# Design review: a minibinder against YfaX

The starting design is a 93-residue minibinder that lays its first strand alongside a strand of YfaX, a transcriptional regulator from Gammaproteobacteria, and rests two later strands against a target helix. All structures and binding outcomes here come from computation, not experiment.

Target sequence: MRSHEGKSLSLYRSGIGKCLLAWQPAAVQQSIIEELVWEQMTPTTITHPQRLYEELARIRRQGWSYDNGEDYADVRCVAAPVFNANNELTAAISVVGTRLQINEEYRDYLAGKAIACARDISRLLGWKSPFDLQAS

Starting binder: LYVTESVLEEDGRLFLVAASGRDPSALTERRASVSRDVDGDRVDAVFPRDPRTRRWRPVRASSERGRRVRVLAVAEHEFDGVRVLVALGLLRR

In silico complex, binder last:
């Protein structure tokens, strides 16, 4: 699976895609978003640049991404970022299920699990969280 | 429910794999077995678990074309009551 090279991943309709985009520098985000072809795939698809910027900011603040049926109405996904030793996003891990498997209450639980897994992998790569660098 | 992954950069052909406890051929209490196509090459890896420490021991994985595979990280987690092993590897030239 790849980043924005025109491959199989939607950057604005998928949990993994939005997660990968959320940690890009602002200039990179802007360049990508300005070139997007907006398609309404479901009632929840984000189809306006301003709303996508707001979603990416929320993803960065909370530390995880959610696909609320934005590409396929029955699909839900939570995703969390993996960082390398240089604090650069290098991958994303996601948990995918149907609307019935991932409801609002269970979503937050799965997000916590995805974050924990992503952080374990990140630390094994040499990543130091902001807390580790400041509080140590 | 299932775990997926994506690699943002392909510097040195980084890749992720996951093995699910729902598939006993992929993940048991003592070992995990994963397989994935990376850059047109089949990568297979087996991860034994130390019976005393319960830690997964990264082992050298192999590619079908004989390229070197290095396991950089491995961790076990649980999603929806299902055990999952997630590993990050590097496929060398």
């Amino acid at each position: 699976m790849r980043s924005h090279e025109g491959k199989s991943l939607s950057l604005y309709r998928s949990g993994i895609g939005k997660c990968l985009l959320a940690w890009q520098p602002a200039a990179v985000q802007q360049s990508i978003i300005e070139e997007l072809v907006w398609e309404q795939m479901t009632p929840t698809t984000i189809t306006h640049p301003q709303r996508l910027y707001e979603e990416l900011a929320r993803i960065r603040r909370q530390g995880w991404s959610y696909d609320n049926g934005e590409d396929y109405a029955d699909v839900r996904c939570v995703a969390a970022p993996v960082f390398n030793a240089n604090n650069e996003l290098t991958a994303a891990i996601s948990v995918v299920g149907t609307r019935l498997q991932i409801n609002e209450e269970y979503r937050d639980y799965l997000a916590g699990k995805a974050i924990a897994c992503a952080r374990d992998i990140s630390r094994l790569l040499g990543w130091k969280s902001p807390f580790d660098l400041q509080a140590s | 429910l299932y775990v997926t992954e994506s690699v943002l950069e392909e510097d040195g052909r980084l890749f992720l794999v996951a093995a699910s406890g729902r598939d006993p051929s992929a993940l048991t209490e003592r070992r995990a077995s994963v397989s994935r196509d990376v850059d047109g090459d089949r990568v297979d890896a087996v991860f034994p678990r130390d019976p005393r420490t319960r830690r997964w021991r990264p082992v050298r994985a192999s590619s079908e074309r004989g390229r070197r595979v290095r396991v950089l990280a491995v961790a076990e987690h649980e999603f929806d009551g299902v055990r999952v092993l997630v590993a990050l590897g590097l496929l060398r030239r």

Binder residues Tyr2, Thr4, Ser6 and Leu8 form backbone hydrogen bonds with target Val96, Ser94, Ala92 and Thr90, respectively. Along the helix, the binder's Leu72, Ala73, His77, Phe79, Val86 and Leu88 cover a largely nonpolar face running from target Lys113 to Leu125. All substitutions below are in the binder.

## 1. Leu1Glu and Leu8Arg

With Leu1Glu and Leu8Arg, predicted affinity falls below that of the starting design. Binder Leu1 originally rests against target Gln101, Ile102 and Leu110, and Leu8 against target Leu89. The mutant cannot be placed reliably. Charges probably suit these greasy surroundings poorly, though the two effects cannot be separated.

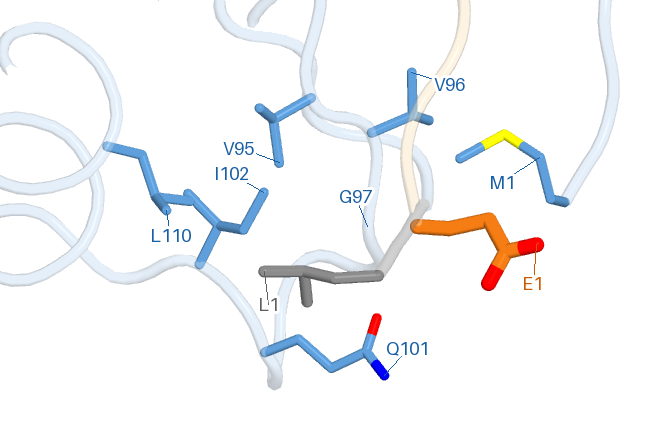
Leu1Glu near target Gln101, Ile102 and Leu110, with the old side chain gray, the new one orange and target residues blue. In every panel, a dashed line is a polar contact in that particular model; the text counts only contacts that most of the models share.

## 2. Glu5Leu

Glu5Leu is expected to make a weaker binder than the start. In the first strand, glutamate only grazes target Ala92, whereas leucine settles against target Ile93. Across the interface, however, binder Leu72 loses target Leu125 and binder Ala73 loses target Ile121. The local gain may come at the expense of the fit along the helix.

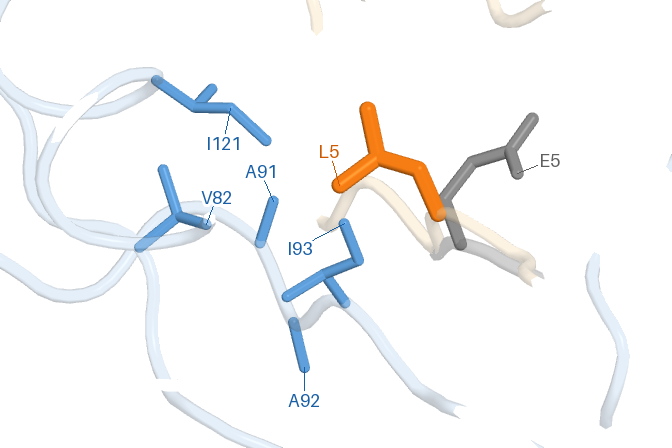
Glu5Leu with target Ala91, Ala92 and Ile93.

## 3. Thr4Arg and Ser6His

Combining Thr4Arg with Ser6His lowers predicted affinity relative to the start. Both positions keep their backbone pairing, and the histidine adds packing against target Leu9 and Ile16. Arginine lacks threonine's additional hydrogen bond to target Ser94, a possible cost, although either substitution could be responsible.

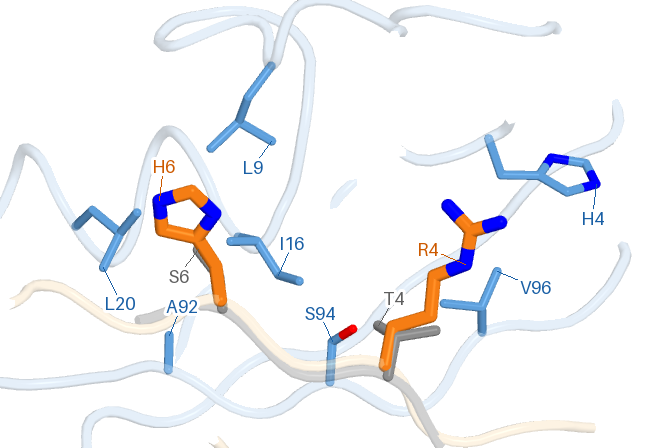
Thr4Arg and Ser6His with target Leu9, Ile16, Ala92 and Ser94.

## 4. Leu1Asp and His77Arg

For Leu1Asp with His77Arg, predicted affinity is far lower than for the start. Binder His77, in the sixth strand, normally lies against target Ala116 and Cys117 and hydrogen-bonds to Asp120. No dependable arrangement emerges for the mutant. Arginine may fit poorly despite the nearby acid, while aspartate puts charge where binder Leu1 meets nonpolar side chains.

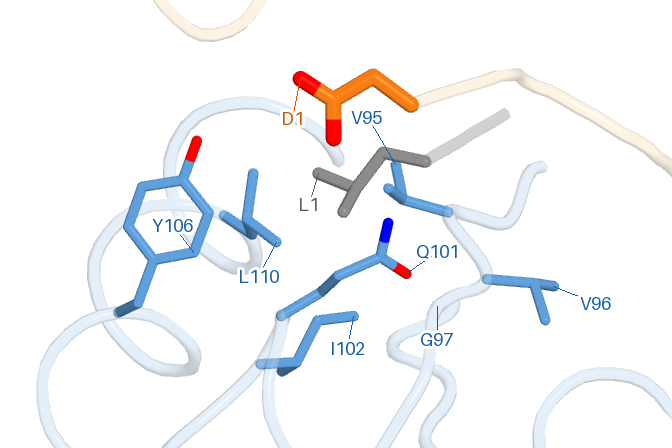
Leu1Asp with target Gln101, Ile102, Tyr106 and Leu110.

## 5. Thr4Asn and Leu72Tyr

The Thr4Asn and Leu72Tyr mutant is expected to be a weaker binder, so the start remains the best design so far. There, binder Thr4 bonds to target Ser94, and binder Leu72 touches target Leu125. The mutant's position is too uncertain to show whether the new amide or the bulkier ring is at fault.

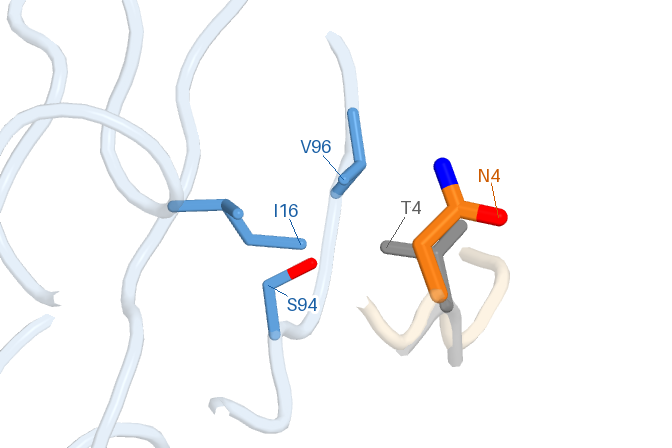
Thr4Asn with target Ile16, Ser94 and Val96.

## 6. Glu5Pro

Predicted affinity rises with Glu5Pro, and this mutant becomes the best design so far. Proline only brushes target Glu5 and Ala92. Next door, binder Thr4 gains a backbone-mediated hydrogen bond to target Ser94, and binder Arg13 no longer sits near the similarly charged target Arg2. Proline may act indirectly, restricting the strand to a shape that pairs well.

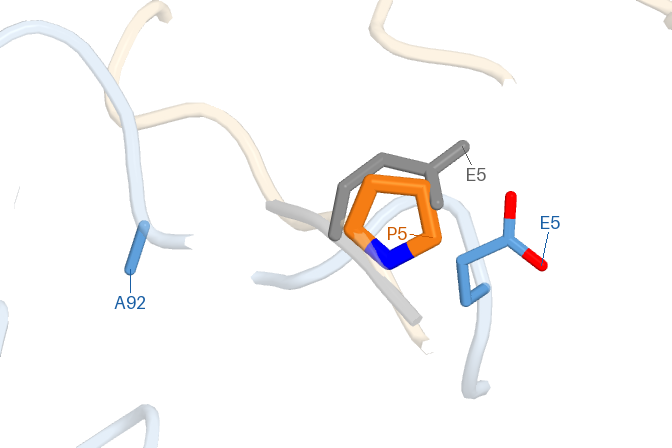
The binder's Glu5Pro beside target Glu5 and Ala92.

## 7. Leu8Ala and Leu16Tyr

When Leu8Ala and Leu16Tyr are added to the Pro5 design, predicted affinity falls sharply. Alanine keeps the backbone bond to target Thr90 but gives up leucine's packing with target Met1 and Leu89. In the second strand, tyrosine meets target Ala91 in place of Ile93, and the binder shifts. The larger ring may displace it, but that substitution is not tested alone.

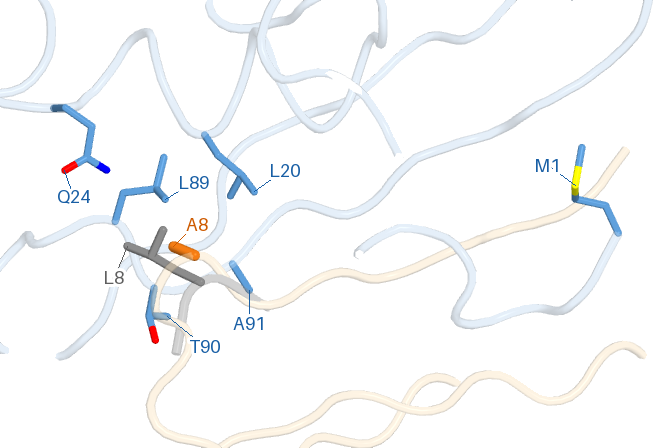
Leu8Ala with target Met1, Leu89 and Thr90.

## 8. Glu9Pro and Leu14Asp

Glu9Pro and Leu14Asp together give higher predicted affinity than the Pro5 design, and both are carried forward. The original loop glutamate and second-strand leucine skim target His4, and the leucine also skims Thr90. Neither replacement holds a lasting contact, but binder Leu8 now reaches target Leu20, suggesting that the pair helps seat the end of the first strand.

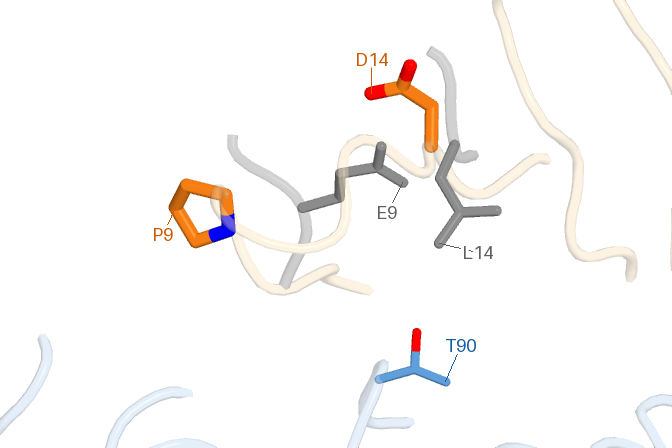
Glu9Pro and Leu14Asp with target Thr90.

## 9. Asp14Thr and Pro48Glu

Adding Asp14Thr and Pro48Glu is expected to yield a stronger binder, and both join Pro5 and Pro9 in the best design so far. Threonine lightly touches target Thr90, where aspartate has no stable contact. Binder position 48, in the fourth strand, has no consistent target partner before or after. These contacts do not explain the gain.

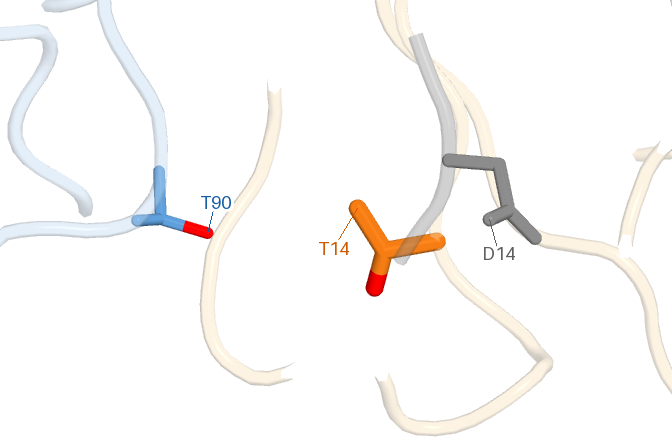
Asp14Thr beside target Thr90.

## 10. Leu1Ser and Tyr2Val

Leu1Ser with Tyr2Val leaves predicted affinity about level with the best design so far, and neither is kept. Serine only skirts the target patch of Val95, Gln101, Ile102 and Leu110 that leucine covers. Valine loses tyrosine's packing against target Val96 but preserves the backbone bond. At this end, strand pairing appears to matter more than side-chain bulk.

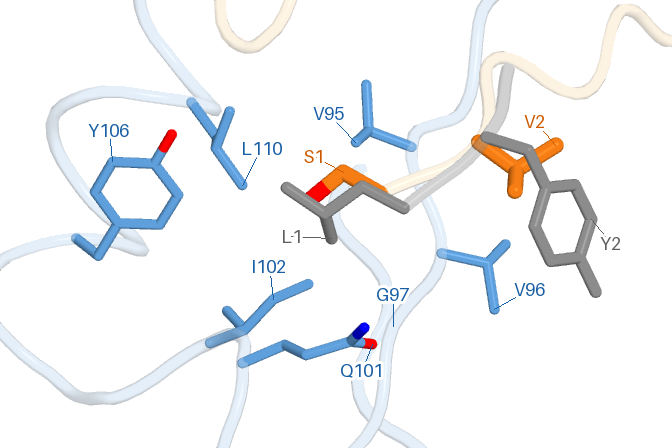
Leu1Ser and Tyr2Val with target Val95, Val96, Gln101 and Leu110.

## 11. His77Phe

With His77Phe, predicted affinity is lower than for the best design so far. Phenylalanine stays on target Cys117 but trades Ala116 and Asp120 for Val95 and Lys113, and it cannot form histidine's hydrogen bond. Binder Phe79 also loses target Lys113 and Ala114, so the two rings may be competing for the same surface.

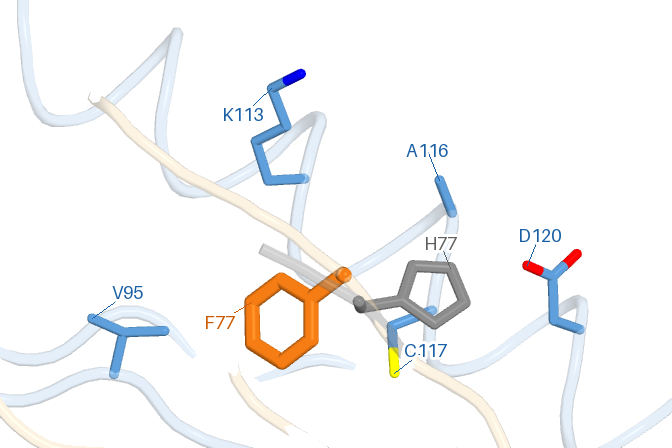
His77Phe with target Val95, Lys113, Cys117 and Asp120.

## 12. Thr4Ile and Phe79Leu

Predicted affinity falls when Thr4Ile and Phe79Leu enter the best design so far. Isoleucine retains the bonding to target Ser94 and adds contact with Ile16 and Val96. In the sixth strand, leucine still meets target Val95 and Lys113 but misses Ala114 and Cys117. Losing the broad aromatic ring plausibly outweighs the new packing, though neither change is isolated.

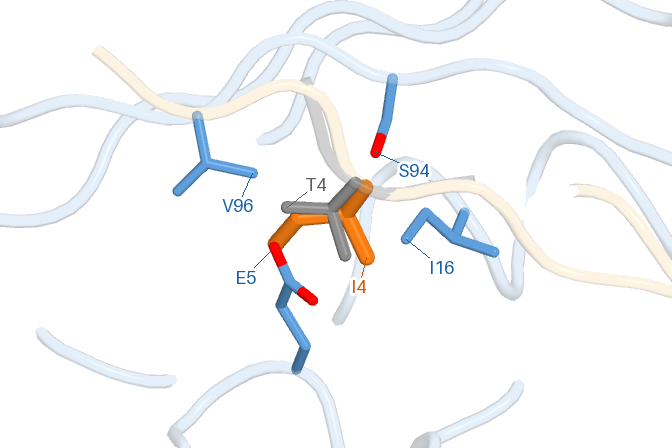
Thr4Ile with target Ile16, Ser94 and Val96.

## 13. Leu1Asp and Pro5Val

The mutant carrying Leu1Asp and Pro5Val is expected to be a much weaker binder than the best design so far. Aspartate abandons leucine's packing and merely grazes target Gln101 and Tyr106. Valine, like proline, makes only faint contact, but binder Leu8 loses its backbone bond to target Thr90. Both the added charge and a looser strand could contribute.

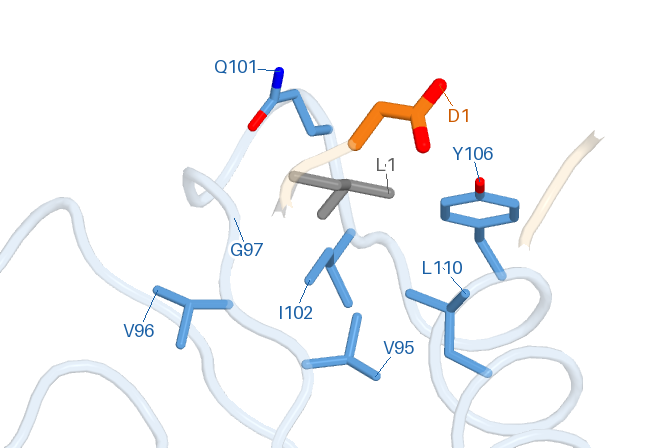
Leu1Asp with target Val95, Gln101, Tyr106 and Leu110.

## 14. His77Ser

His77Ser alone puts predicted affinity far below that of the best design so far. Serine keeps contact with target Cys117 but loses Ala116 and Asp120, including the hydrogen bond. Its hydroxyl can donate such a bond, but the side chain is probably too short to reach the acid or cover the helix.

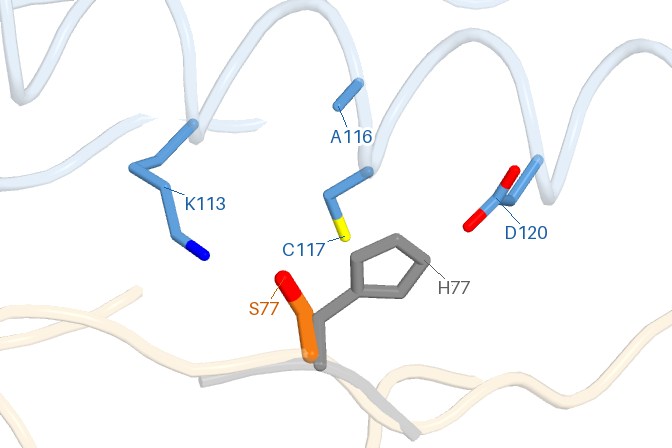
His77Ser with target Ala116, Cys117 and Asp120.

## 15. Val7Lys

Introducing Val7Lys into the best design so far makes predicted affinity fall steeply. Valine has only glancing contact with target Thr90 and Ala91, and lysine has none that persists. Yet the flanking binder residues, Ser6 and Leu8, lose their backbone bonds to target Ala92 and Thr90. Beta-branched valine favors an extended backbone and may hold this stretch in position for pairing.

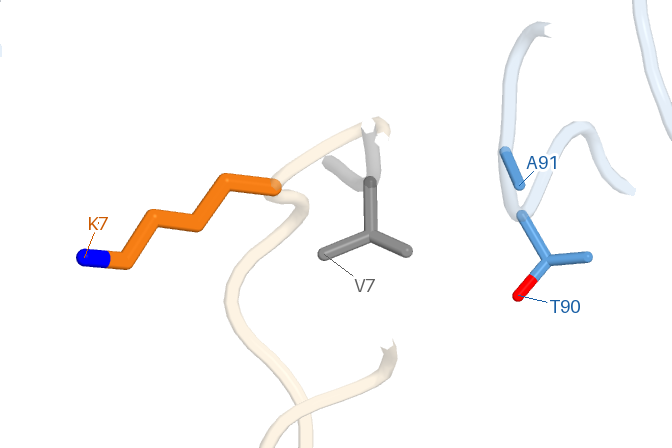
Val7Lys with target Thr90 and Ala91.

## 16. His77Gln

His77Gln is expected to give a far weaker binder than the best design so far. Histidine's contacts with target Ala116, Cys117 and Asp120 give way to a complex that cannot be modelled with confidence. Glutamine has similar reach and can donate hydrogen bonds, so the flat, rigid ring probably matters too.

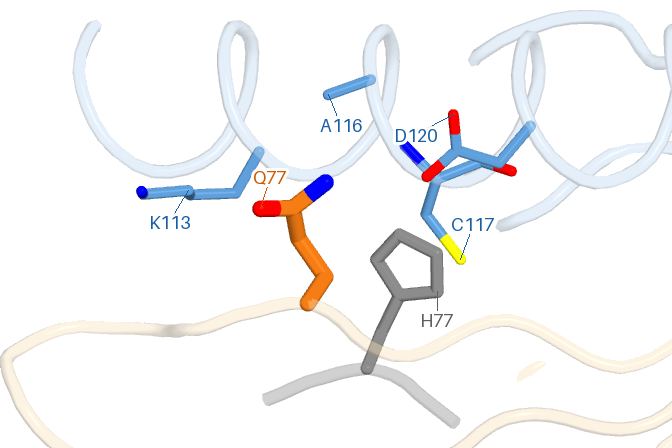
His77Gln with target Lys113, Ala116, Cys117 and Asp120.

## 17. Leu1Met and Leu8Ala

With Leu1Met and Leu8Ala, predicted affinity is essentially unchanged, and the best design so far stands. Methionine covers much the same patch as leucine, exchanging target Ile102 for Tyr106. Alanine retains both the contact with target Leu20 and the backbone bond to Thr90. This tolerance points toward Leu16Tyr as the liability in mutant 7, although the backgrounds differ.

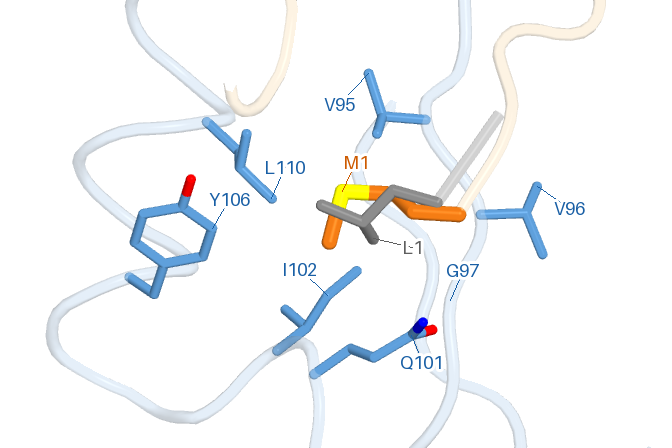
Leu1Met with target Val95, Gln101, Tyr106 and Leu110.

## The final design and what YfaX favors

The best design overall is mutant 9, which differs from the start by Glu5Pro, Glu9Pro, Leu14Thr and Pro48Glu. Its predicted affinity is far higher than that of the start, and its interface is modelled with confidence.

Final binder: LYVTPSVLPEDGRTFLVAASGRDPSALTERRASVSRDVDGDRVDAVFERDPRTRRWRPVRASSERGRRVRVLAVAEHEFDGVRVLVALGLLRR

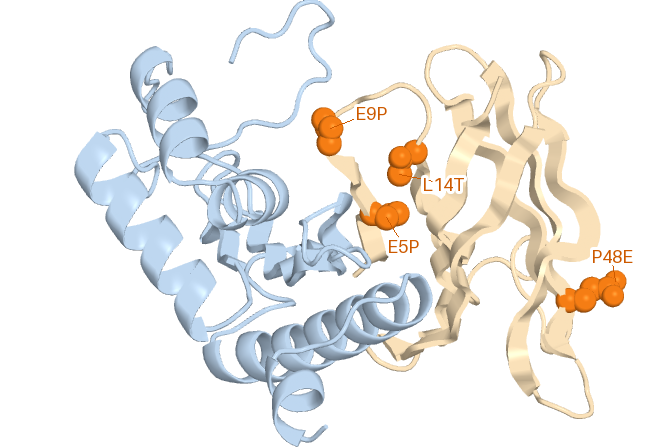
The whole final complex, with the target pale blue, the binder pale orange and side chains that differ from the start as orange spheres.

The predictions favor unbroken backbone pairing between binder positions 2, 4, 6 and 8 and the target strand from Thr90 to Val96. Binder Pro5 and Val7 appear to support it while hardly touching the target themselves. Threonine remains the safest choice at position 4, though its replacements are tested only alongside other changes.

Against the helix, they favor binder His77, whose ring combines packing with a hydrogen bond to target Asp120, and probably an aromatic Phe79. Nonpolar side chains at binder positions 72, 73, 86 and 88 complete the coverage around target Ile121 and Leu125.

Binder position 1 accepts leucine, methionine or serine in the combinations tried, but every mutant with an acid there has lower predicted affinity. The predictions also argue against leucine at binder position 5, lysine at 7, phenylalanine, serine or glutamine at 77 and, less certainly, tyrosine at 16.